Editing a minibinder against a dinitrogenase iron-molybdenum cofactor biosynthesis protein

The target is a dinitrogenase iron-molybdenum cofactor biosynthesis protein from Desulfovibrionaceae.

Target sequence: MQQRILIPILDNEIAPRFDLATDVLIISLVWVDGKIVDREDKVVVLDHPSPEAVCRLVIVHTVNTVICGGIEGEYYDFLVWKGAEVIDDVVGSTADAMSVLLAGELESGMILQRGDSW

Starting minibinder: ENIEVKIFKKIFKVVIKILKSKGVSAKIIKYLEANSKFGEEKLKKLSPKKAEELLKEFKESLDKAGGNPEKIIKVLIKFFRKLLRIPPKRKR

Backbone model:
């Protein structure tokens, strides 16, 4: 079973705005018997900010989950309409976001700090 | 520039100074600043009555947060989400 997560990024962090990002991280996970057995990370670089292009990447790569910063309602509604889960207004590193997502705990509006302090 | 946007900008500037003085990380500040510009544009498009209601609620929530940076940040995120209106909606 494959799971694909898309994250607009800036300097290895979740981009503050979905609509202003130029680097898009796509993480592909392979699940066997409830365990991740493979992971591939890919970064797509856009020539300029284009939320429309990011939305196309969600479609083309059959993305299940979008993790992002702030997102305009029209793009949010489009992605949800296409069957993706959108977890928005997340602040933190992509590594922290993935750890919390895989633990089943990632929610919109989360500020991800290292787990030892605020 | 309408009065609600002007008030929001003034409050936000003060709040950012407070968060910085409390040691809030640059990545959180960057997130808040990027989203505040979007929030200004959305406030401009609201009726004066609706903008005033949202701003009043925002100011009350900030008062309750006091000087606690964690609470202040959560108030700001909640305000931006309410302003962006991220519900499951039909395509426009």

All structures and binding outcomes here are computational predictions, and none has been measured.

The first variant carries I77->V in helix 4 of the binder, and predicted affinity stays about the same. The edit trims a methyl group from a hydrophobic side chain, but neither design can be placed reliably on the target, so there are no contacts to compare. The starting design remains the incumbent, the best so far and the basis for the next variant.

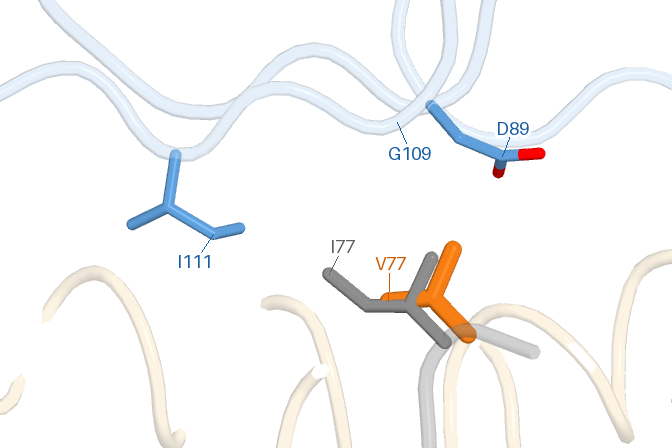
I77->V near target D89, G109 and I111, with the old side chain gray, the new one orange and target residues blue. The close-ups each come from a single predicted structure, whose polar contacts are dashed; the description keeps to bonds found in a majority of the models.

Y31->R, in helix 2, is predicted to diminish binding. An aromatic ring gives way to a flexible, positive side chain, but with the binding mode still uncertain, no contact can be blamed. Y31 stays.

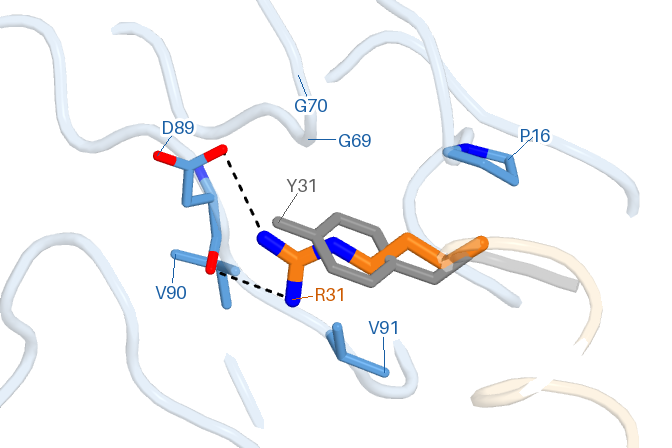
Y31->R with target P16, D89 and V91.

With E70->V + R81->W + I86->A, predicted affinity decreases. Two charged residues of helix 4 become hydrophobic and a loop side chain shrinks. There is again no dependable placement to explain the result, and the edits are dropped.

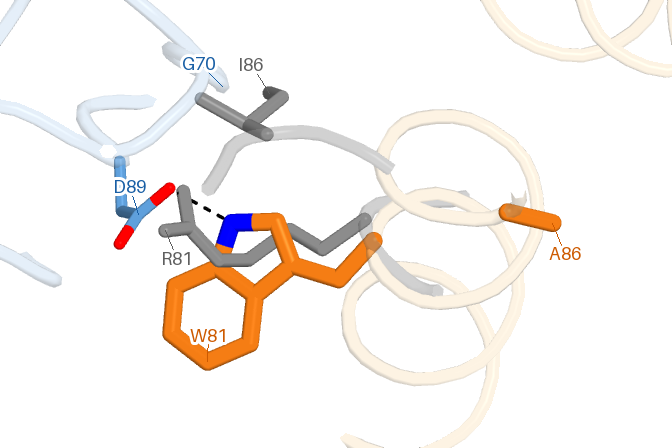
R81->W and I86->A near target G70 and D89, with the old binder laid onto the new pose.

K44->S, in helix 2, is predicted to boost binding, and this variant becomes the incumbent. The binder now takes a defined position on the target, yet S44 makes no persistent contact there. The effect is presumably indirect, perhaps through how helix 2 sits.

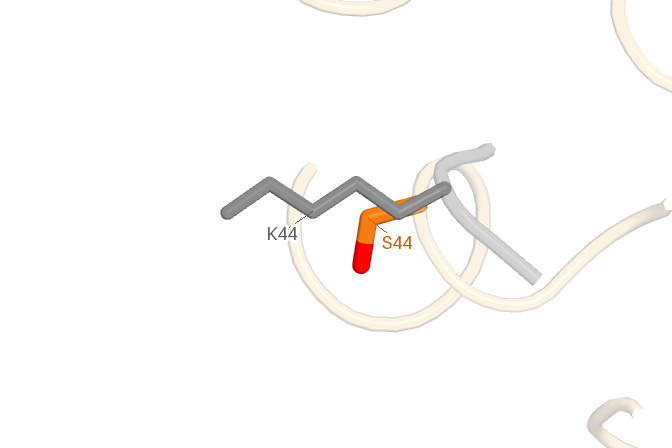
K44->S, with no target residue close enough to be drawn.

The combination Y31->W + E41->T + E70->K is predicted to be harmful and is set aside. In the incumbent, Y31 lies against target P16, D89 and V91 and hydrogen-bonds to D89, while E41 has no lasting partner and E70 only grazes target W118. The variant loses its defined placement. Tryptophan, bulkier than tyrosine and lacking its hydroxyl, is a reasonable suspect, though its effect is not isolated.

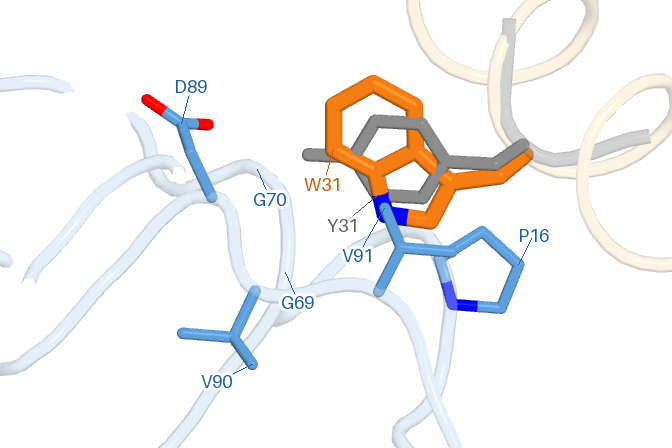
Y31->W with target P16, G69, D89 and V91.

Predicted affinity decreases sharply with S25->R + R85->I, and neither edit is kept. Loop residue S25 merely brushes target S117, but R85 in helix 4 rests on target Y76 and forms a salt bridge with D88. The variant cannot be placed with confidence. Isoleucine cannot pair with a carboxylate, which may explain much of the loss, although a large arginine in the loop could contribute.

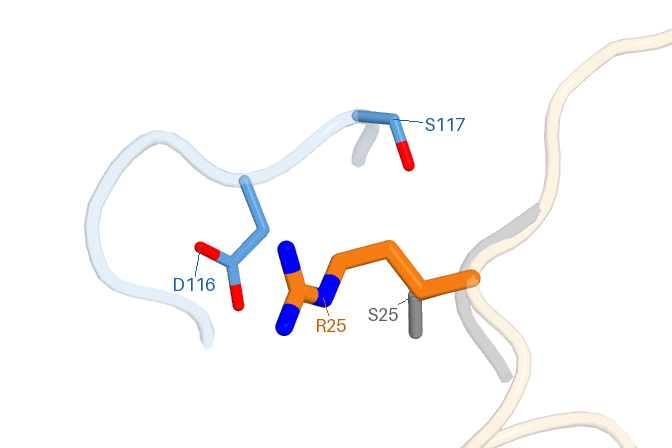
S25->R near target D116 and S117, with the variant laid onto the earlier design's pose.

R81->E + R85->L is predicted to diminish binding greatly, so the incumbent stands. Both arginines form salt bridges with target D88, and R81 also leans on D89. The edits remove both positive charges and put a negative one where the binder faced these aspartates, and the binding mode becomes uncertain. The likely reading is that this acidic patch needs a positive partner.

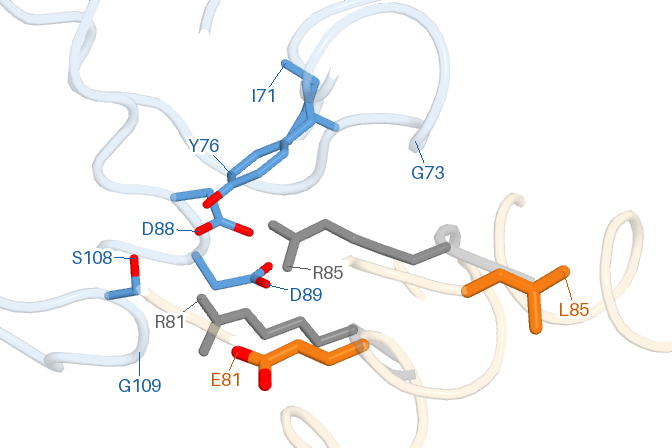
R81->E + R85->L near target Y76, D88 and D89, with the variant laid onto the earlier design's pose.

K42->R + E70->K is predicted to be harmless but brings no gain, and it is not adopted. Arginine preserves the packing and salt bridge that K42 makes with target E72, as one expects when charge is conserved. K70 lies more fully against target W118 than E70 does, but binder P69 loses its contact with that ring, so the changes may cancel.

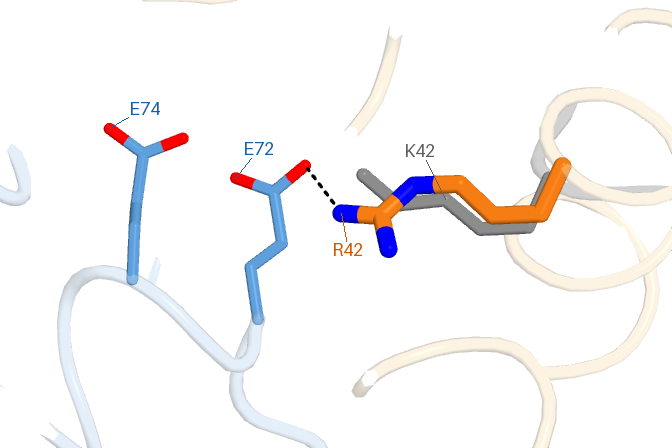
K42->R beside target E72 and E74.

With K27->A + Y31->H + F38->G, all in helix 2, predicted affinity increases greatly, giving a new incumbent. A27 gives up the lysine's salt bridge to target E13. H31 stays against target D89 and V91, trades P16 for G69 and loses the hydrogen bond to D89. Where F38 covered target R17, D19 and E72, glycine only skims R17. Elsewhere, binder K30 reaches target P16, the backbone of A34 hydrogen-bonds to target R17, and K42 loses its salt bridge to E72.

So many lost contacts do not readily explain a large gain. All three side chains shrink, which may let the helix settle better against the target's P16 and R17 loop, but no single edit can take the credit.

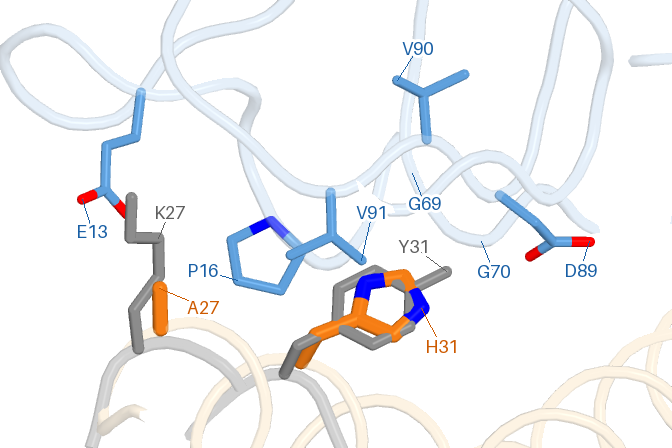
Y31->H and K27->A with target E13, P16, G69, D89 and V91.

F80->N + R85->K, in helix 4, is predicted to be helpful, and both edits are carried forward. Position 80 has no stable target contact before or after. K85 retains the arginine's contacts with target Y76 and D88, and adds packing against G73 and a hydrogen bond to the I71 backbone. Binder H31 moves from target G69 to P16, which K30 releases, and K74 replaces I28 against target I111. The gain could come from the lysine's fit or from an indirect effect of N80.

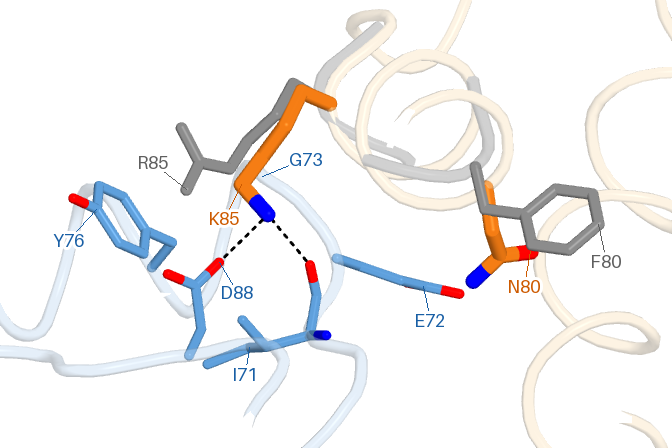
R85->K and F80->N with target I71, G73, Y76 and D88.

R81->H leaves predicted affinity essentially unchanged, and the incumbent keeps R81. Histidine exchanges salt bridges with target D88 and D89 for a hydrogen bond to D89, while still resting against it. With K85 serving D88, a polar side chain without a full charge apparently suffices here.

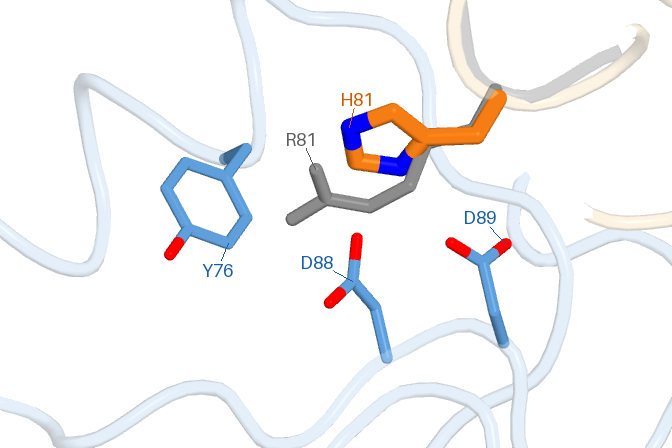
R81->H with target Y76, D88 and D89.

The charge reversal K37->E, in helix 2, is predicted to be harmless, with no gain to carry forward. Lysine hardly reaches target R17, whereas glutamate forms a salt bridge with it. Such a pair may only repay the cost of taking both charges away from water.

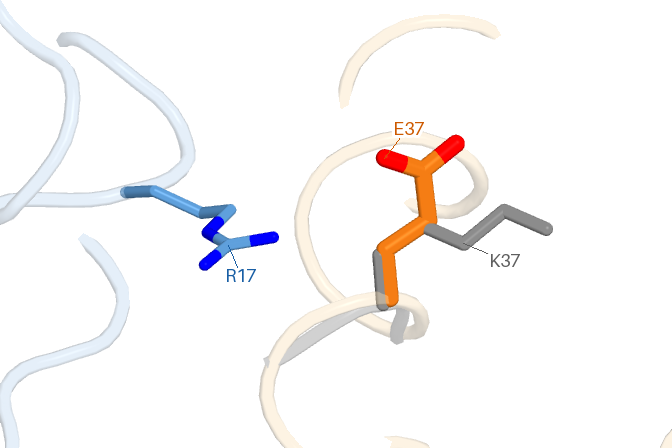
K37->E beside target R17.

Predicted affinity increases with S25->P + E70->K + R81->H, and this variant takes over as incumbent. P25 lies against target W118, where serine had no regular contact, and K70 turns a glancing touch on the same ring into packing. H81 again hydrogen-bonds to target D89, while binder E41 ends up near the like charge of target D19. A proline ring and a lysine's aliphatic stem both suit an indole. Since R81->H alone was neutral, as was E70->K alongside K42->R, proline is an appealing explanation, though it is never tested alone.

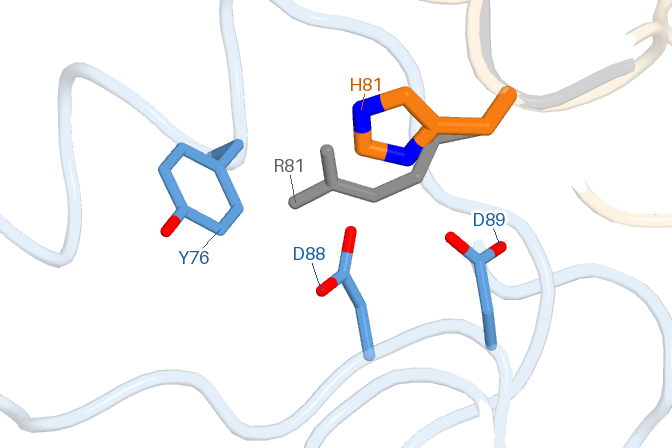
R81->H near target Y76, D88 and D89.

I28->V + H31->W + I73->F is predicted to be very harmful and is discarded. The shorter V28 leaves target W118 and only brushes V91 and Q113. W31 adds target G69 and D89 to the histidine's partners, P16 and V91, and F73 in helix 4 keeps the isoleucine's contacts with target I111 and W118. Binder E41 moves away from target D19 but also loses a salt bridge to R17. Thinner packing around W118 and crowding at 31 or 73 are all plausible causes.

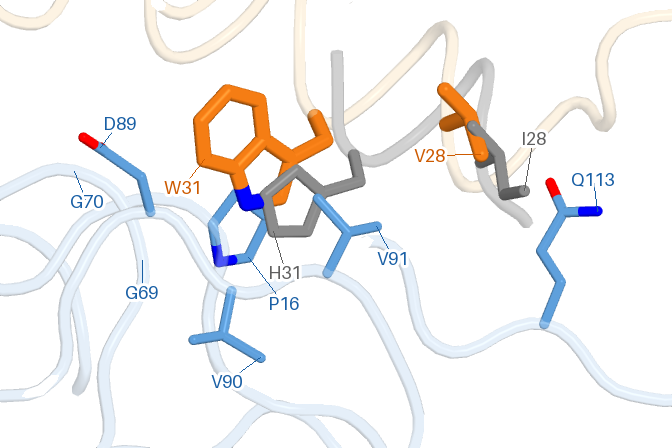
H31->W and I28->V with target P16, G69, D89, V91 and Q113.

With H31->W + G38->D + I73->Y, predicted affinity decreases steeply, and the incumbent holds. The binder shifts, and W31 now meets target L10, P16, R17 and L20. D38 gains a salt bridge to target R17, and Y73 keeps W118 but loses I111. Binder K70 hydrogen-bonds to the target's W118 backbone and I77 reaches P16. Against that, binder A34 and N35 lose their hold on P16, E41 loses its bridge to R17, and K42 comes close to that arginine's like charge. The larger side chains seem to push the binder out of a better arrangement.

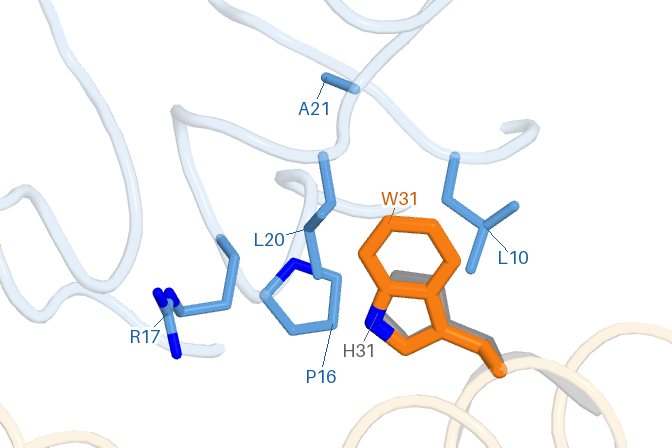
H31->W with target L10, P16, R17 and L20, with the old binder laid onto the new pose.

The reversion K85->R makes no appreciable difference to predicted affinity, so K85 stays. Arginine keeps the packing on target Y76 and the salt bridge to D88, but loses the I71 hydrogen bond and the G73 contact. Those extras evidently matter little here, which cautions against crediting lysine for the earlier gain with F80->N + R85->K.

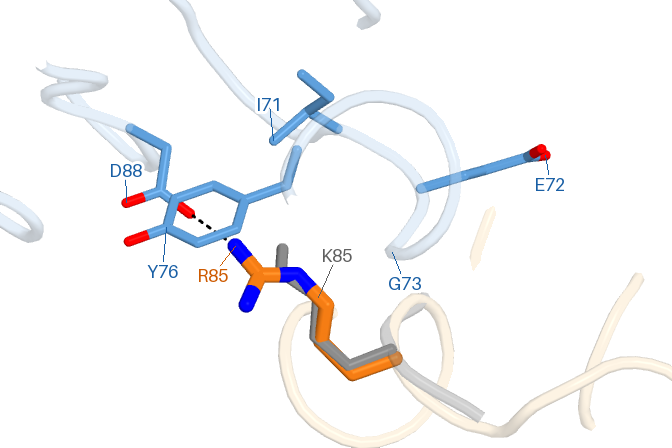
K85->R with target I71, G73, Y76 and D88.

The best design overall carries S25->P + K27->A + Y31->H + F38->G + K44->S + E70->K + F80->N + R81->H + R85->K. Its predicted affinity is far above that of the start, and its interface is modelled with confidence.

Final minibinder: ENIEVKIFKKIFKVVIKILKSKGVPAAIIKHLEANSKGGEEKLSKLSPKKAEELLKEFKESLDKAGGNPKKIIKVLIKFNHKLLKIPPKRKR

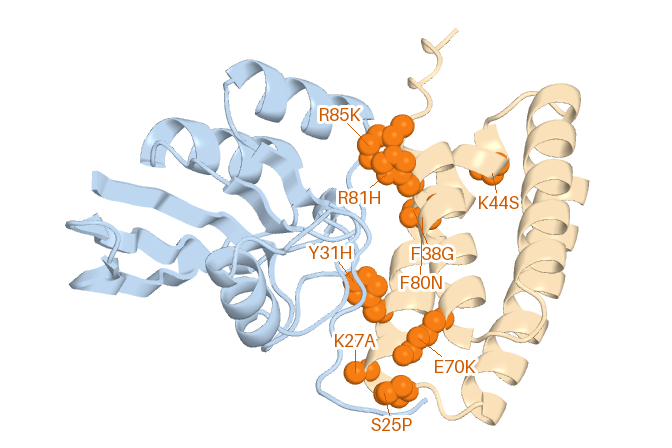
The final complex, with the target pale blue, the binder pale orange and side chains that differ from the start as orange spheres.

The predictions favor a binder that meets the target's acidic patch with helix 4. Position 85 appears to need a positive side chain, lysine or arginine, to pair with target D88 and lie against Y76, while 81 accepts a hydrogen-bond donor, histidine or arginine, facing D89. Nearby, binder L84 rests on target G70 to E72 and makes a backbone hydrogen bond with G73. Target W118 is best surrounded by nonpolar surface, supplied by binder V24, P25, I28, P69, K70 and I73, with I73 and I77 covering target I111.

Along helix 2, the predictions favor compact residues: histidine at 31 against target P16 and V91, together with small side chains at 27 and 38. Binder A34 and N35 hold target P16, E41 pairs with R17, and serine is preferred to lysine at 44 despite making no lasting contact. They disfavor removing the positive charge at 85, arginine or tryptophan at 31, and aromatic rings at 73, although of these only arginine at 31 was tried alone. An added contact, even a salt bridge, does not by itself raise predicted affinity.